The starting design is a 118-residue nanobody directed at the toxin component of a putative toxin-antitoxin system from Anaerococcus. All structures and changes in binding described here come from computation, and none has been measured at the bench.

Target: MNKRDIDVIVNKLIKKAGSNDLKDIISYLDIKIKKYDGKSFYLKNKNNKYIYLDINTPEEKQDFALAHELGHSILHNSEIGQSFIYRVKSQQIENEANYFAFKILGKEIDPTYNFTINQYANMLNVNEEVIEYVVEG

Starting nanobody: QVQLVESGGGLVQPGGSLRLSCVDSRSISIILENNWYRQAPGKERELVAALRRKGRTKYADSVKGRFTISRDNAKNTVYLQMRDLKPEDTAVYYCNLDLLVGLLSNPWGQGTQVTVSS

A model of the two together, with the target as the first chain:
């Protein structure tokens, strides 16, 4: 899935939810948020959807972590799942979830600052790999 | 692709009732809206009922109070319960889904004919 496809999905979701607030969007999608001691993930069973957040996630990164898992729940909930193809493309799967999170949180790269990747990452409270993917051509 | 199969139409007398069904045989996408449309001969296709997320509904003025849209997620089926049917309800009825993630415009199936005649 390319960046343009993700942009279309994010814009449609915000429009249909009637809000650009992350928690309103998650409520609109009937997803429950839980905290636990372990790596963040999403879980879907028959009629229930959950995002489990790592309780150890620093407060300033919690919104991005939540938006990242939301990205997985929307973009990577296909029946392809954990197949060999999924395993081979795991970095691209993470890049897509990171891009989704960046866009749904309304983050932007302002080129007038002329910052390094590290400086943009610190300003926007995301990992450098997120900035690297966002600016990649 | 998602495939939609409408059923439950038929010939009914004025004042009668029918329940239309629409089965989604392969839904793996997030459904934003479930819709029923109808098209009478020589007329444009019109929205009859919409079921949006959080249980919100919308109905055409001509069917309010007589038609009810609902969904059974366990059966991947959306229903249109039609009561107090009138000759002007005669049409081919189509369902469609508005999906969050979709490649193309939502396809139209063959529909199901409803005929209200004395």
């Amino acid at each position: 899935m390319n960046k343009r496809d993700i942009d279309v999905i994010v814009n449609k979701l915000i429009k249909k939810a009637g809000s650009n607030d992350l928690k309103d969007i998650i409520s609109y999608l009937d997803i429950k948020i839980k905290k636990y001691d372990g790596k963040s993930f999403y879980l879907k069973n028959k009629n229930n959807k959950y995002i489990y957040l790592d309780i150890n996630t620093p407060e300033e990164k919690q919104d991005f972590a939540l938006a990242h898992e939301l990205g997985h729940s929307i973009l990577h909930n296909s029946e392809i799942g954990q197949s060999f193809i999924y395993r081979v493309k795991s970095q691209q799967i993470e890049n897509e979830a990171n891009y989704f999170a960046f866009k749904i949180l309304g983050k932007e790269i302002d080129p007038t600052y002329n910052f390094t990747i590290n400086q943009y990452a610190n300003m926007l409270n995301v990992n450098e790999e997120v900035i690297e993917y966002v600016v990649e051509g | 692709q998602v495939q939609l199969v409408e059923s439950g139409g038929g010939l009914v007398q004025p004042g009668g009732s029918l329940r239309l069904s629409c089965v989604d045989s392969r839904s793996i996408s997030i459904i934003l809206e479930n819709n029923w449309y109808r098209q009478a001969p020589g007329k444009e296709r019109e929205l009859v009922a919409a079921l949006r997320r959080k249980g919100r509904t919308k109905y055409a003025d001509s069917v309010k109070g007589r038609f009810t849209i609902s969904r059974d997620n366990a059966k991947n089926t959306v229903y249109l319960q039609m009561r107090d049917l009138k000759p002007e309800d005669t049409a081919v009825y189509y369902c469609n889904l508005d999906l969050l993630v979709g490649l193309l415009s939502n396809p139209w199936g063959q529909g199901t004919q409803v005929t209200v005649s004395s």

Residues are numbered sequentially along each chain, without an antibody numbering scheme. In CDR3, binder Leu100 lies against target Ile9, Lys12, Leu13 and Ile74, with Val101 beside it on Ile9. Binder Asp98 forms salt bridges with target Lys12 and Lys16, and the Leu99 backbone hydrogen-bonds to Lys12.

In CDR1, binder Ile28 meets target Glu79, Ile30 meets Ile74, Leu32 rests on Lys12, Lys16 and Tyr28, and Glu33 pairs with Lys16. In CDR2, binder Arg53 and Lys54 reach the target stretch from Ser27 to Asp30. This is the first baseline, and a design replaces the baseline only by improving on it.

Design 1 changes Arg53 to Ile and Val101 to Leu, which produces weaker predicted binding. Ile53 stays against target Tyr28 and Leu29 but gives up arginine's hydrogen bonds to their backbone and its salt bridge to Asp30. It also removes a positive charge near target Lys49. Leu101 meets target Ile9 as valine did, while binder Glu33 loses its pairing with Lys16. The lost polar contacts may contribute, but neither substitution is isolated.

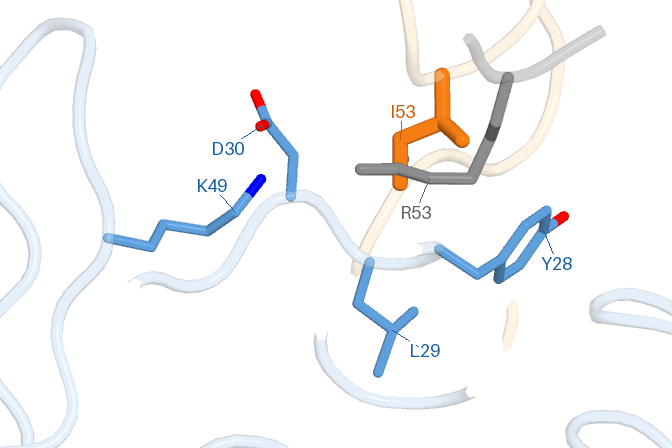
Arg53 to Ile beside target Tyr28, Leu29, Asp30 and Lys49, with the old side chain gray, the new one orange and target residues blue. Only one of the repeated predictions is pictured each time, with dashes for its possible hydrogen bonds; the text goes by what most predictions agree on, which may be fewer bonds.

Design 2 combines Ile30 to Phe, Arg53 to Ile, Val101 to Thr and Gly102 to Leu, and likely beats the baseline on predicted binding. Where Ile30 reached only target Ile74, Phe30 also meets Leu29, Ile31, Lys49 and Ser73, suggesting that the ring fills a largely nonpolar patch. Ile53 makes the same trade as before, Thr101 just grazes target Ile74, and Leu102 brushes Lys12. Phe30 is a plausible source of the gain, though the credit cannot be separated. All four substitutions enter the baseline.

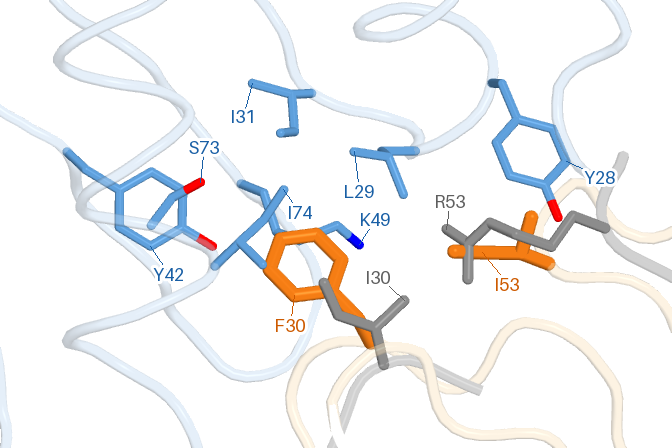
Ile30 to Phe and Arg53 to Ile among target Tyr28, Leu29, Ile31, Lys49, Ser73 and Ile74.

Design 3 takes both Leu99 and Leu100 to Asp: predicted binding is sharply down, and no reliable pose emerges. Leu99 bonded to target Lys12 through its backbone, but Leu100 used its side chain to cover Ile9, Leu13 and Ile74. Burying a carboxylate there would probably be costly, even with lysines nearby.

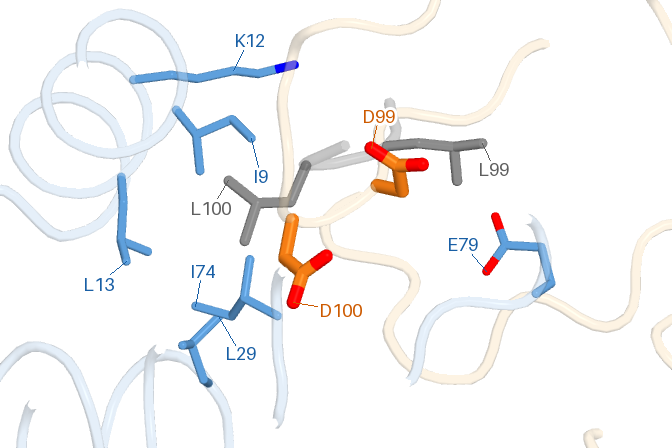
Leu99 to Asp and Leu100 to Asp, laid onto the earlier pose near target Ile9, Lys12, Leu13 and Ile74.

With Phe30 to Tyr and Asp98 to Ser, design 4 is expected to associate much less readily than the baseline, and its placement is uncertain. Serine cannot reproduce the salt bridges from Asp98 to target Lys12 and Lys16, and tyrosine brings a hydroxyl to the patch that Phe30 occupied. Either could be responsible.

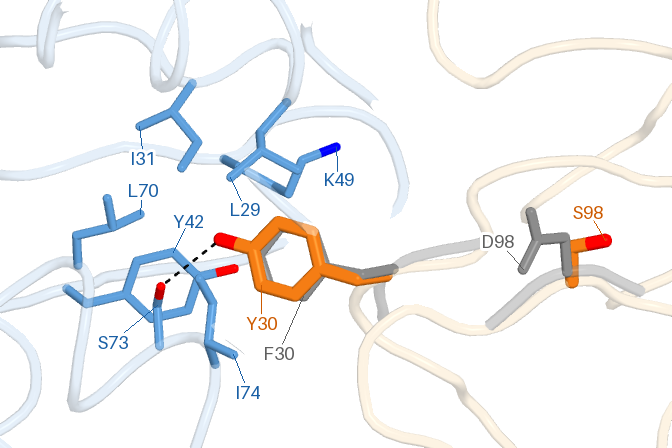
Phe30 to Tyr and Asp98 to Ser, with target Leu29, Ile31, Tyr42, Lys49, Ser73 and Ile74.

In design 5, Phe30 to Tyr, Ile53 to Ser and Leu103 to Met give far weaker predicted binding, with no dependable pose. Besides altering the ring, this removes the bulk that Ile53 set against target Tyr28 and Leu29. It also puts a more flexible chain where Leu103 met target Asp5 and Val8, so several packing sites are disturbed together.

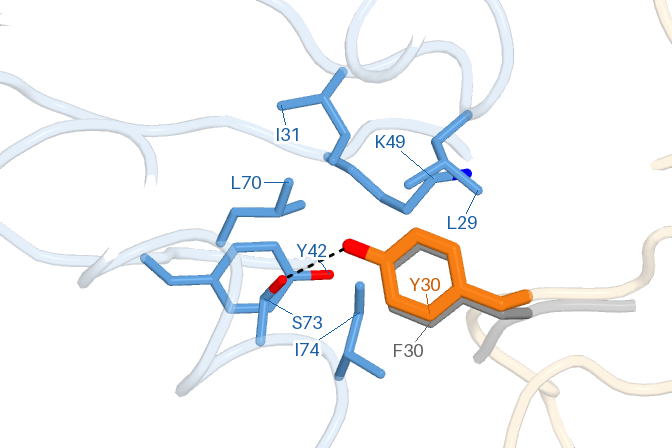
Phe30 to Tyr near target Leu29, Ile31, Leu70, Ser73 and Ile74.

Design 6 changes Leu32 to Lys, Asp98 to Ser, and both Leu99 and Leu100 to Tyr, and likely loses heavily on predicted binding. It has no convincing placement. Leu32 lay against target Lys16 and Tyr28, so lysine adds positive charge near Lys16 just as Asp98's countercharge disappears. Tyr100 may also be too large for the leucine's site.

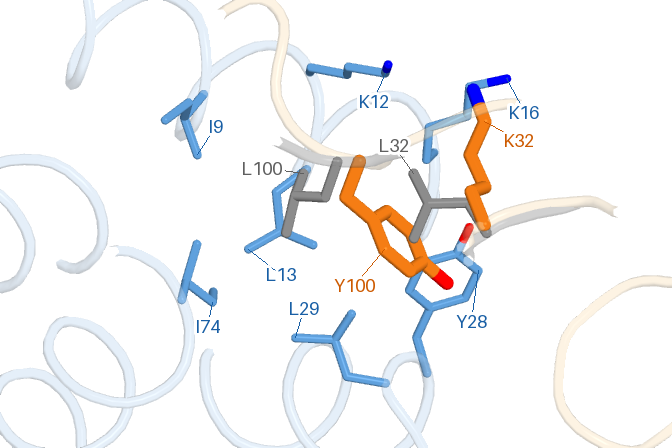
Leu32 to Lys and Leu100 to Tyr, laid onto the earlier pose near target Ile9, Lys12, Leu13, Lys16 and Tyr28.

Design 7 carries Arg56 to Asn, Lys58 to Asn and Ser105 to Pro: predicted binding is up. None of these positions holds a steady contact with the target before or after, so contacts do not explain the gain. Less positive charge facing a lysine-bearing site, or a stiffer CDR3, are only possibilities. This becomes the baseline.

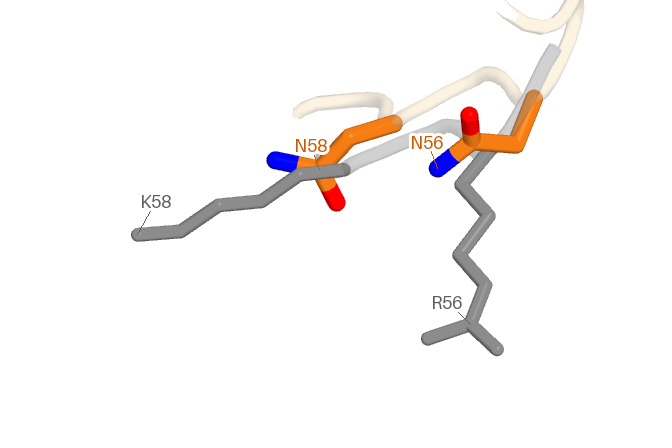
Arg56 to Asn and Lys58 to Asn, with no target residue close enough to be drawn.

With Lys54 to Leu, Leu100 to Ala and Thr101 to Ile, design 8 is predicted to associate far less readily and finds no trustworthy pose. Leucine cannot make Lys54's side-chain hydrogen bond to target Ser27. Alanine probably leaves a gap over target Ile9, Leu13 and Ile74, and a larger neighbor at 101, where threonine met Ile9 and Ile74, does not appear to compensate.

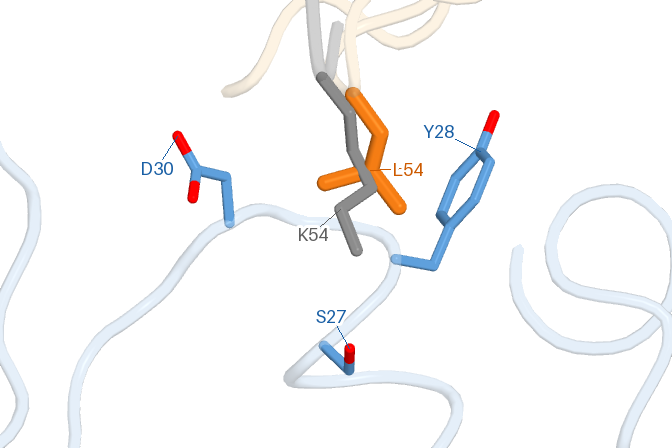
Lys54 to Leu beside target Ser27, Tyr28 and Asp30.

In design 9, Phe30 to Tyr, Asp98 to Glu, Leu99 to Tyr and Leu100 to Ile yield weaker modelled binding. Tyr30 keeps most of the ring's contacts and hydrogen-bonds to target Ser73, so tyrosine can be accommodated here. Tyr99 preserves the backbone bond to target Lys12. However, Glu98 forms a salt bridge only with Lys12, and Ile100 trades target Ile9 for Lys12. Side-chain length and branching may matter even when the chemistry is conserved.

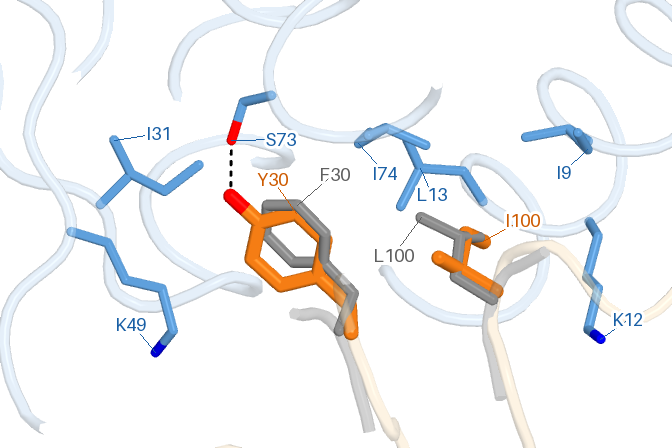
Phe30 to Tyr and Leu100 to Ile among target Ile9, Leu13, Ile31, Ser73 and Ile74.

Design 10, with Ile53 to Thr and Leu103 to Ile, likely trails the baseline by a wide margin in predicted binding. Thr53 retains target Tyr28 but loses Leu29. Ile103 retains target Asp5 but no longer reaches Val8 or Ile9. Both sites shed nonpolar contact, which plausibly accounts for the drop.

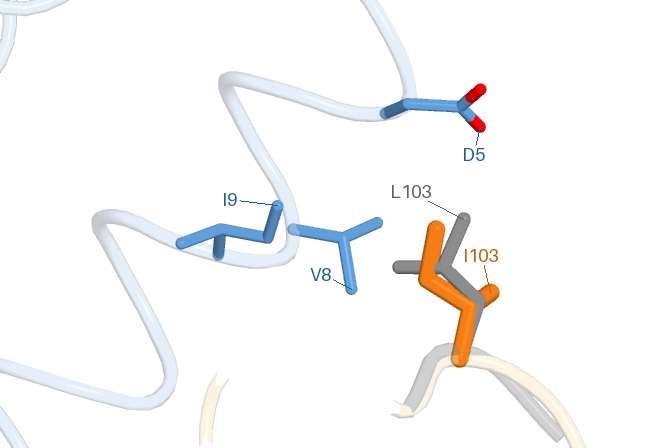
Leu103 to Ile beside target Asp5, Val8 and Ile9.

Design 11 introduces Ile28 to Thr, Ser29 to Arg and Leu100 to Trp: computed binding falls steeply, and the pose is unresolved. Ile28 was bonding to target Lys44 through its backbone, while Ser29 sat loosely near Lys44 and Lys49, where arginine could be repelled. Tryptophan may overfill the space that Leu100 occupied among target Ile9, Leu13 and Ile74.

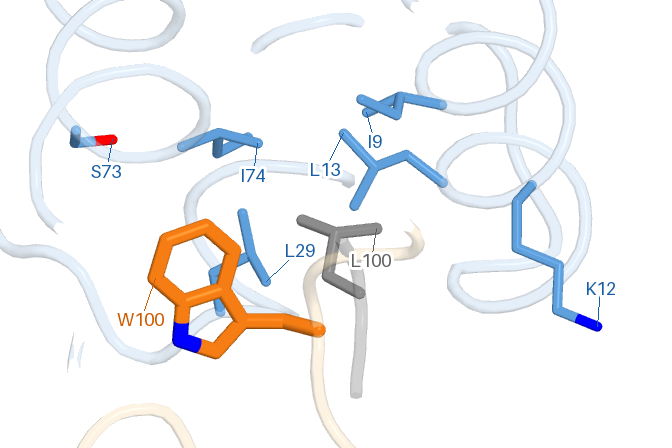
Leu100 to Trp among target Ile9, Lys12, Leu13, Leu29 and Ile74.

With Ile28 to Leu and Arg52 to Tyr, design 12 is expected to associate more readily than the baseline. Leu28 exchanges the backbone bond to target Lys44 for a glancing contact, and position 52 has no steady partner in either form. The benefit may be indirect, since binder Ser29 gains a hydrogen bond to target Asn77 and Glu33 regains its salt bridge to Lys16. Both substitutions are carried forward.

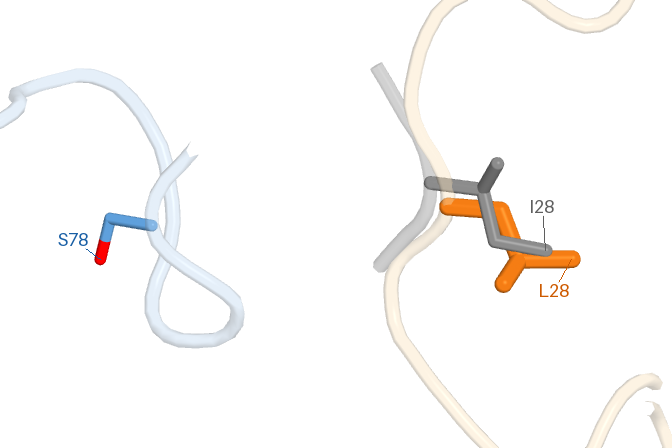
Ile28 to Leu near target Ser78.

In design 13, Ser27 to Ile and Glu33 to Asp result in weaker predicted binding. The shorter Asp33 still pairs with target Lys16. Ile27, however, loses serine's contact with target Glu79, and binder Ser29 loses its bond to Asn77. This polar edge may suit a small hydrophilic residue better.

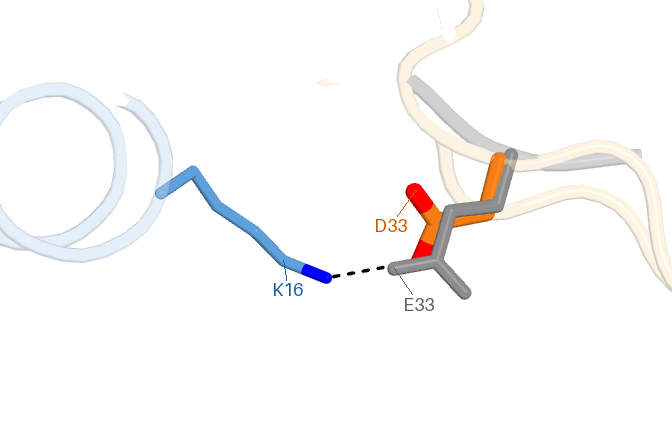
Glu33 to Asp beside target Lys16.

Design 14 changes Ser27 to Tyr, Glu33 to Ser and Leu103 to Phe, and likely falls far behind on predicted binding. Tyr27 meets target Lys44 instead of Glu79, and Ser33 gives up the Lys16 salt bridge. Phe103 leaves target Asp5, Val8 and Ile9 for Met1, while binder Leu100 loses Ile9 and Thr101 loses Ile74. CDR3 appears less well seated.

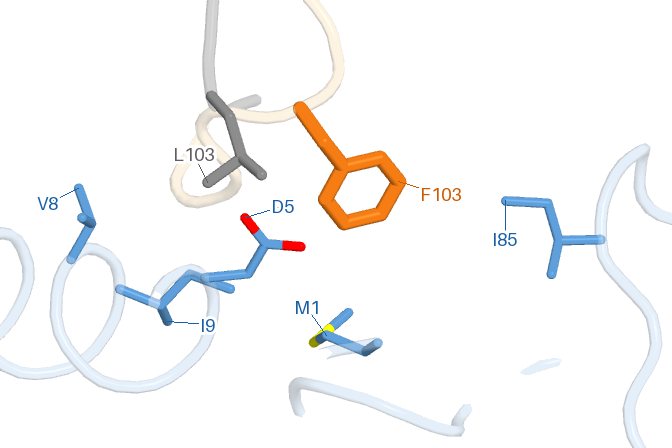
Leu103 to Phe near target Met1, Asp5, Val8 and Ile9.

Design 15 makes Ser27 to Arg, Phe30 to Tyr and Lys54 to Trp: predicted binding is far lower, without a credible pose. Lys54 had hydrogen-bonded to the backbone of target Ser27 and lain along Tyr28, an arrangement a bulky indole may not reproduce. Arginine could in principle pair with target Glu79, but any such benefit is not evident in this combination.

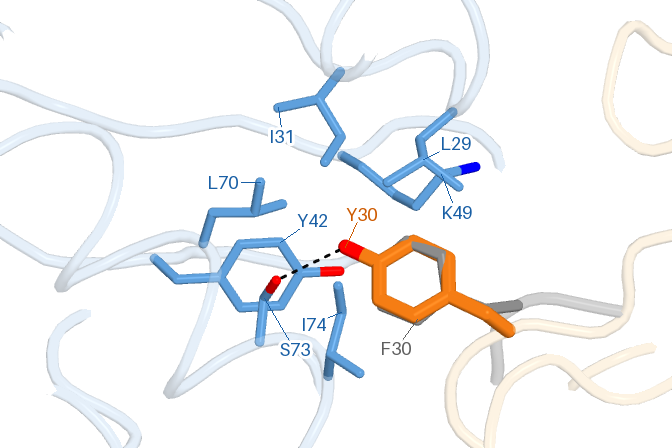
Phe30 to Tyr among target Leu29, Ile31, Tyr42, Lys49 and Ile74.

With Arg26 to Lys, Lys54 to Arg and Asp98 to Gly, design 16 is modelled as associating much less readily. Position 26 still only skims target Glu79. Arg54 keeps target Tyr28 but drops the backbone bond to Ser27. Gly98 abandons the salt bridges to target Lys12 and Lys16, and binder Leu103 slips off Val8 and Ile9, suggesting that the acid helps position CDR3.

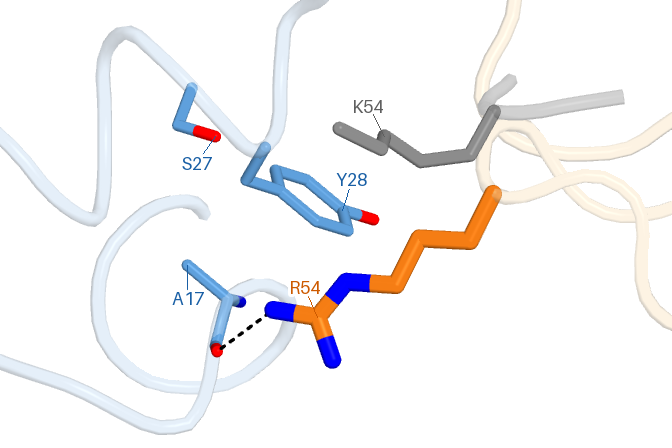
Lys54 to Arg near target Ala17, Ser27 and Tyr28.

In design 17, Ser29 to Thr and Thr101 to Asn lead to weaker predicted binding. Thr29 preserves the hydrogen bond to target Asn77 and adds contact with Lys44. Asn101 only brushes the Ile9 and Ile74 that threonine lay against, and binder Leu103 again leaves target Val8 and Ile9. An amide probably suits this surface less well than threonine's methyl group.

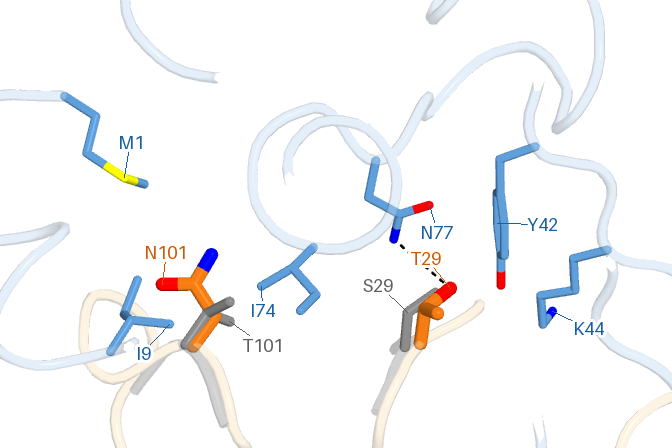
Ser29 to Thr and Thr101 to Asn with target Ile9, Lys44, Ile74 and Asn77.

Design 18, with Ile53 to Phe and Leu103 to Gly, likely loses badly on predicted binding. Phe53 still meets target Tyr28 and Leu29, although binder Leu32 loses Tyr28 and Phe30 loses Ser73, perhaps through crowding. Gly103 has no side chain to replace leucine's contact with target Asp5, Val8 and Ile9.

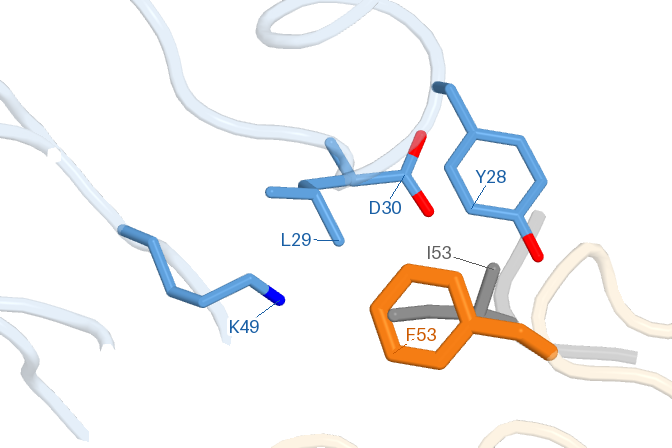
Ile53 to Phe beside target Tyr28, Leu29, Asp30 and Lys49.

The best overall is design 12, predicted to bind far better than the start, with a moderately confident interface. Its new residues are Leu28, Phe30, Tyr52, Ile53, Asn56, Asn58, Thr101, Leu102 and Pro105.

Final nanobody: QVQLVESGGGLVQPGGSLRLSCVDSRSLSFILENNWYRQAPGKERELVAALYIKGNTNYADSVKGRFTISRDNAKNTVYLQMRDLKPEDTAVYYCNLDLLTLLLPNPWGQGTQVTVSS

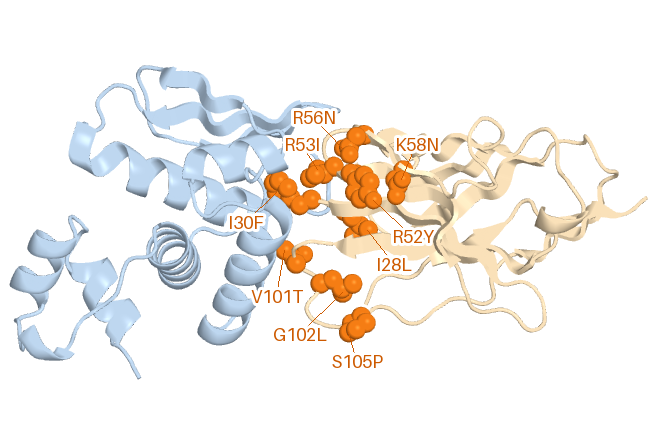
The final complex, with the target pale blue, the binder pale orange and side chains that differ from the start as orange spheres.

For this target, the predictions favor closely fitted nonpolar side chains bordered by acids, although every substitution was assessed alongside others. Binder Phe30 covers the patch around target Leu29, Ile31 and Ile74, while Leu32 and Ile53 lie against Tyr28. In CDR3, Leu100, Thr101 and Leu103 cover the helix face carrying target Val8, Ile9 and Leu13, along with nearby Ile74. Binder Asp98 and Glu33 answer the positive charge of target Lys12 and Lys16. At the edges, the predictions favor small polar residues at binder 27 and 29, facing target Glu79 and Asn77, and lysine at 54 to hydrogen-bond with target Ser27.

They disfavor removing the acid at binder 98, adding a hydroxyl to the ring at 30, or making 53 small and polar. They also argue against changing the size, branching or charge of the leucines at 100 and 103, since every design that replaces either one is predicted to bind more weakly.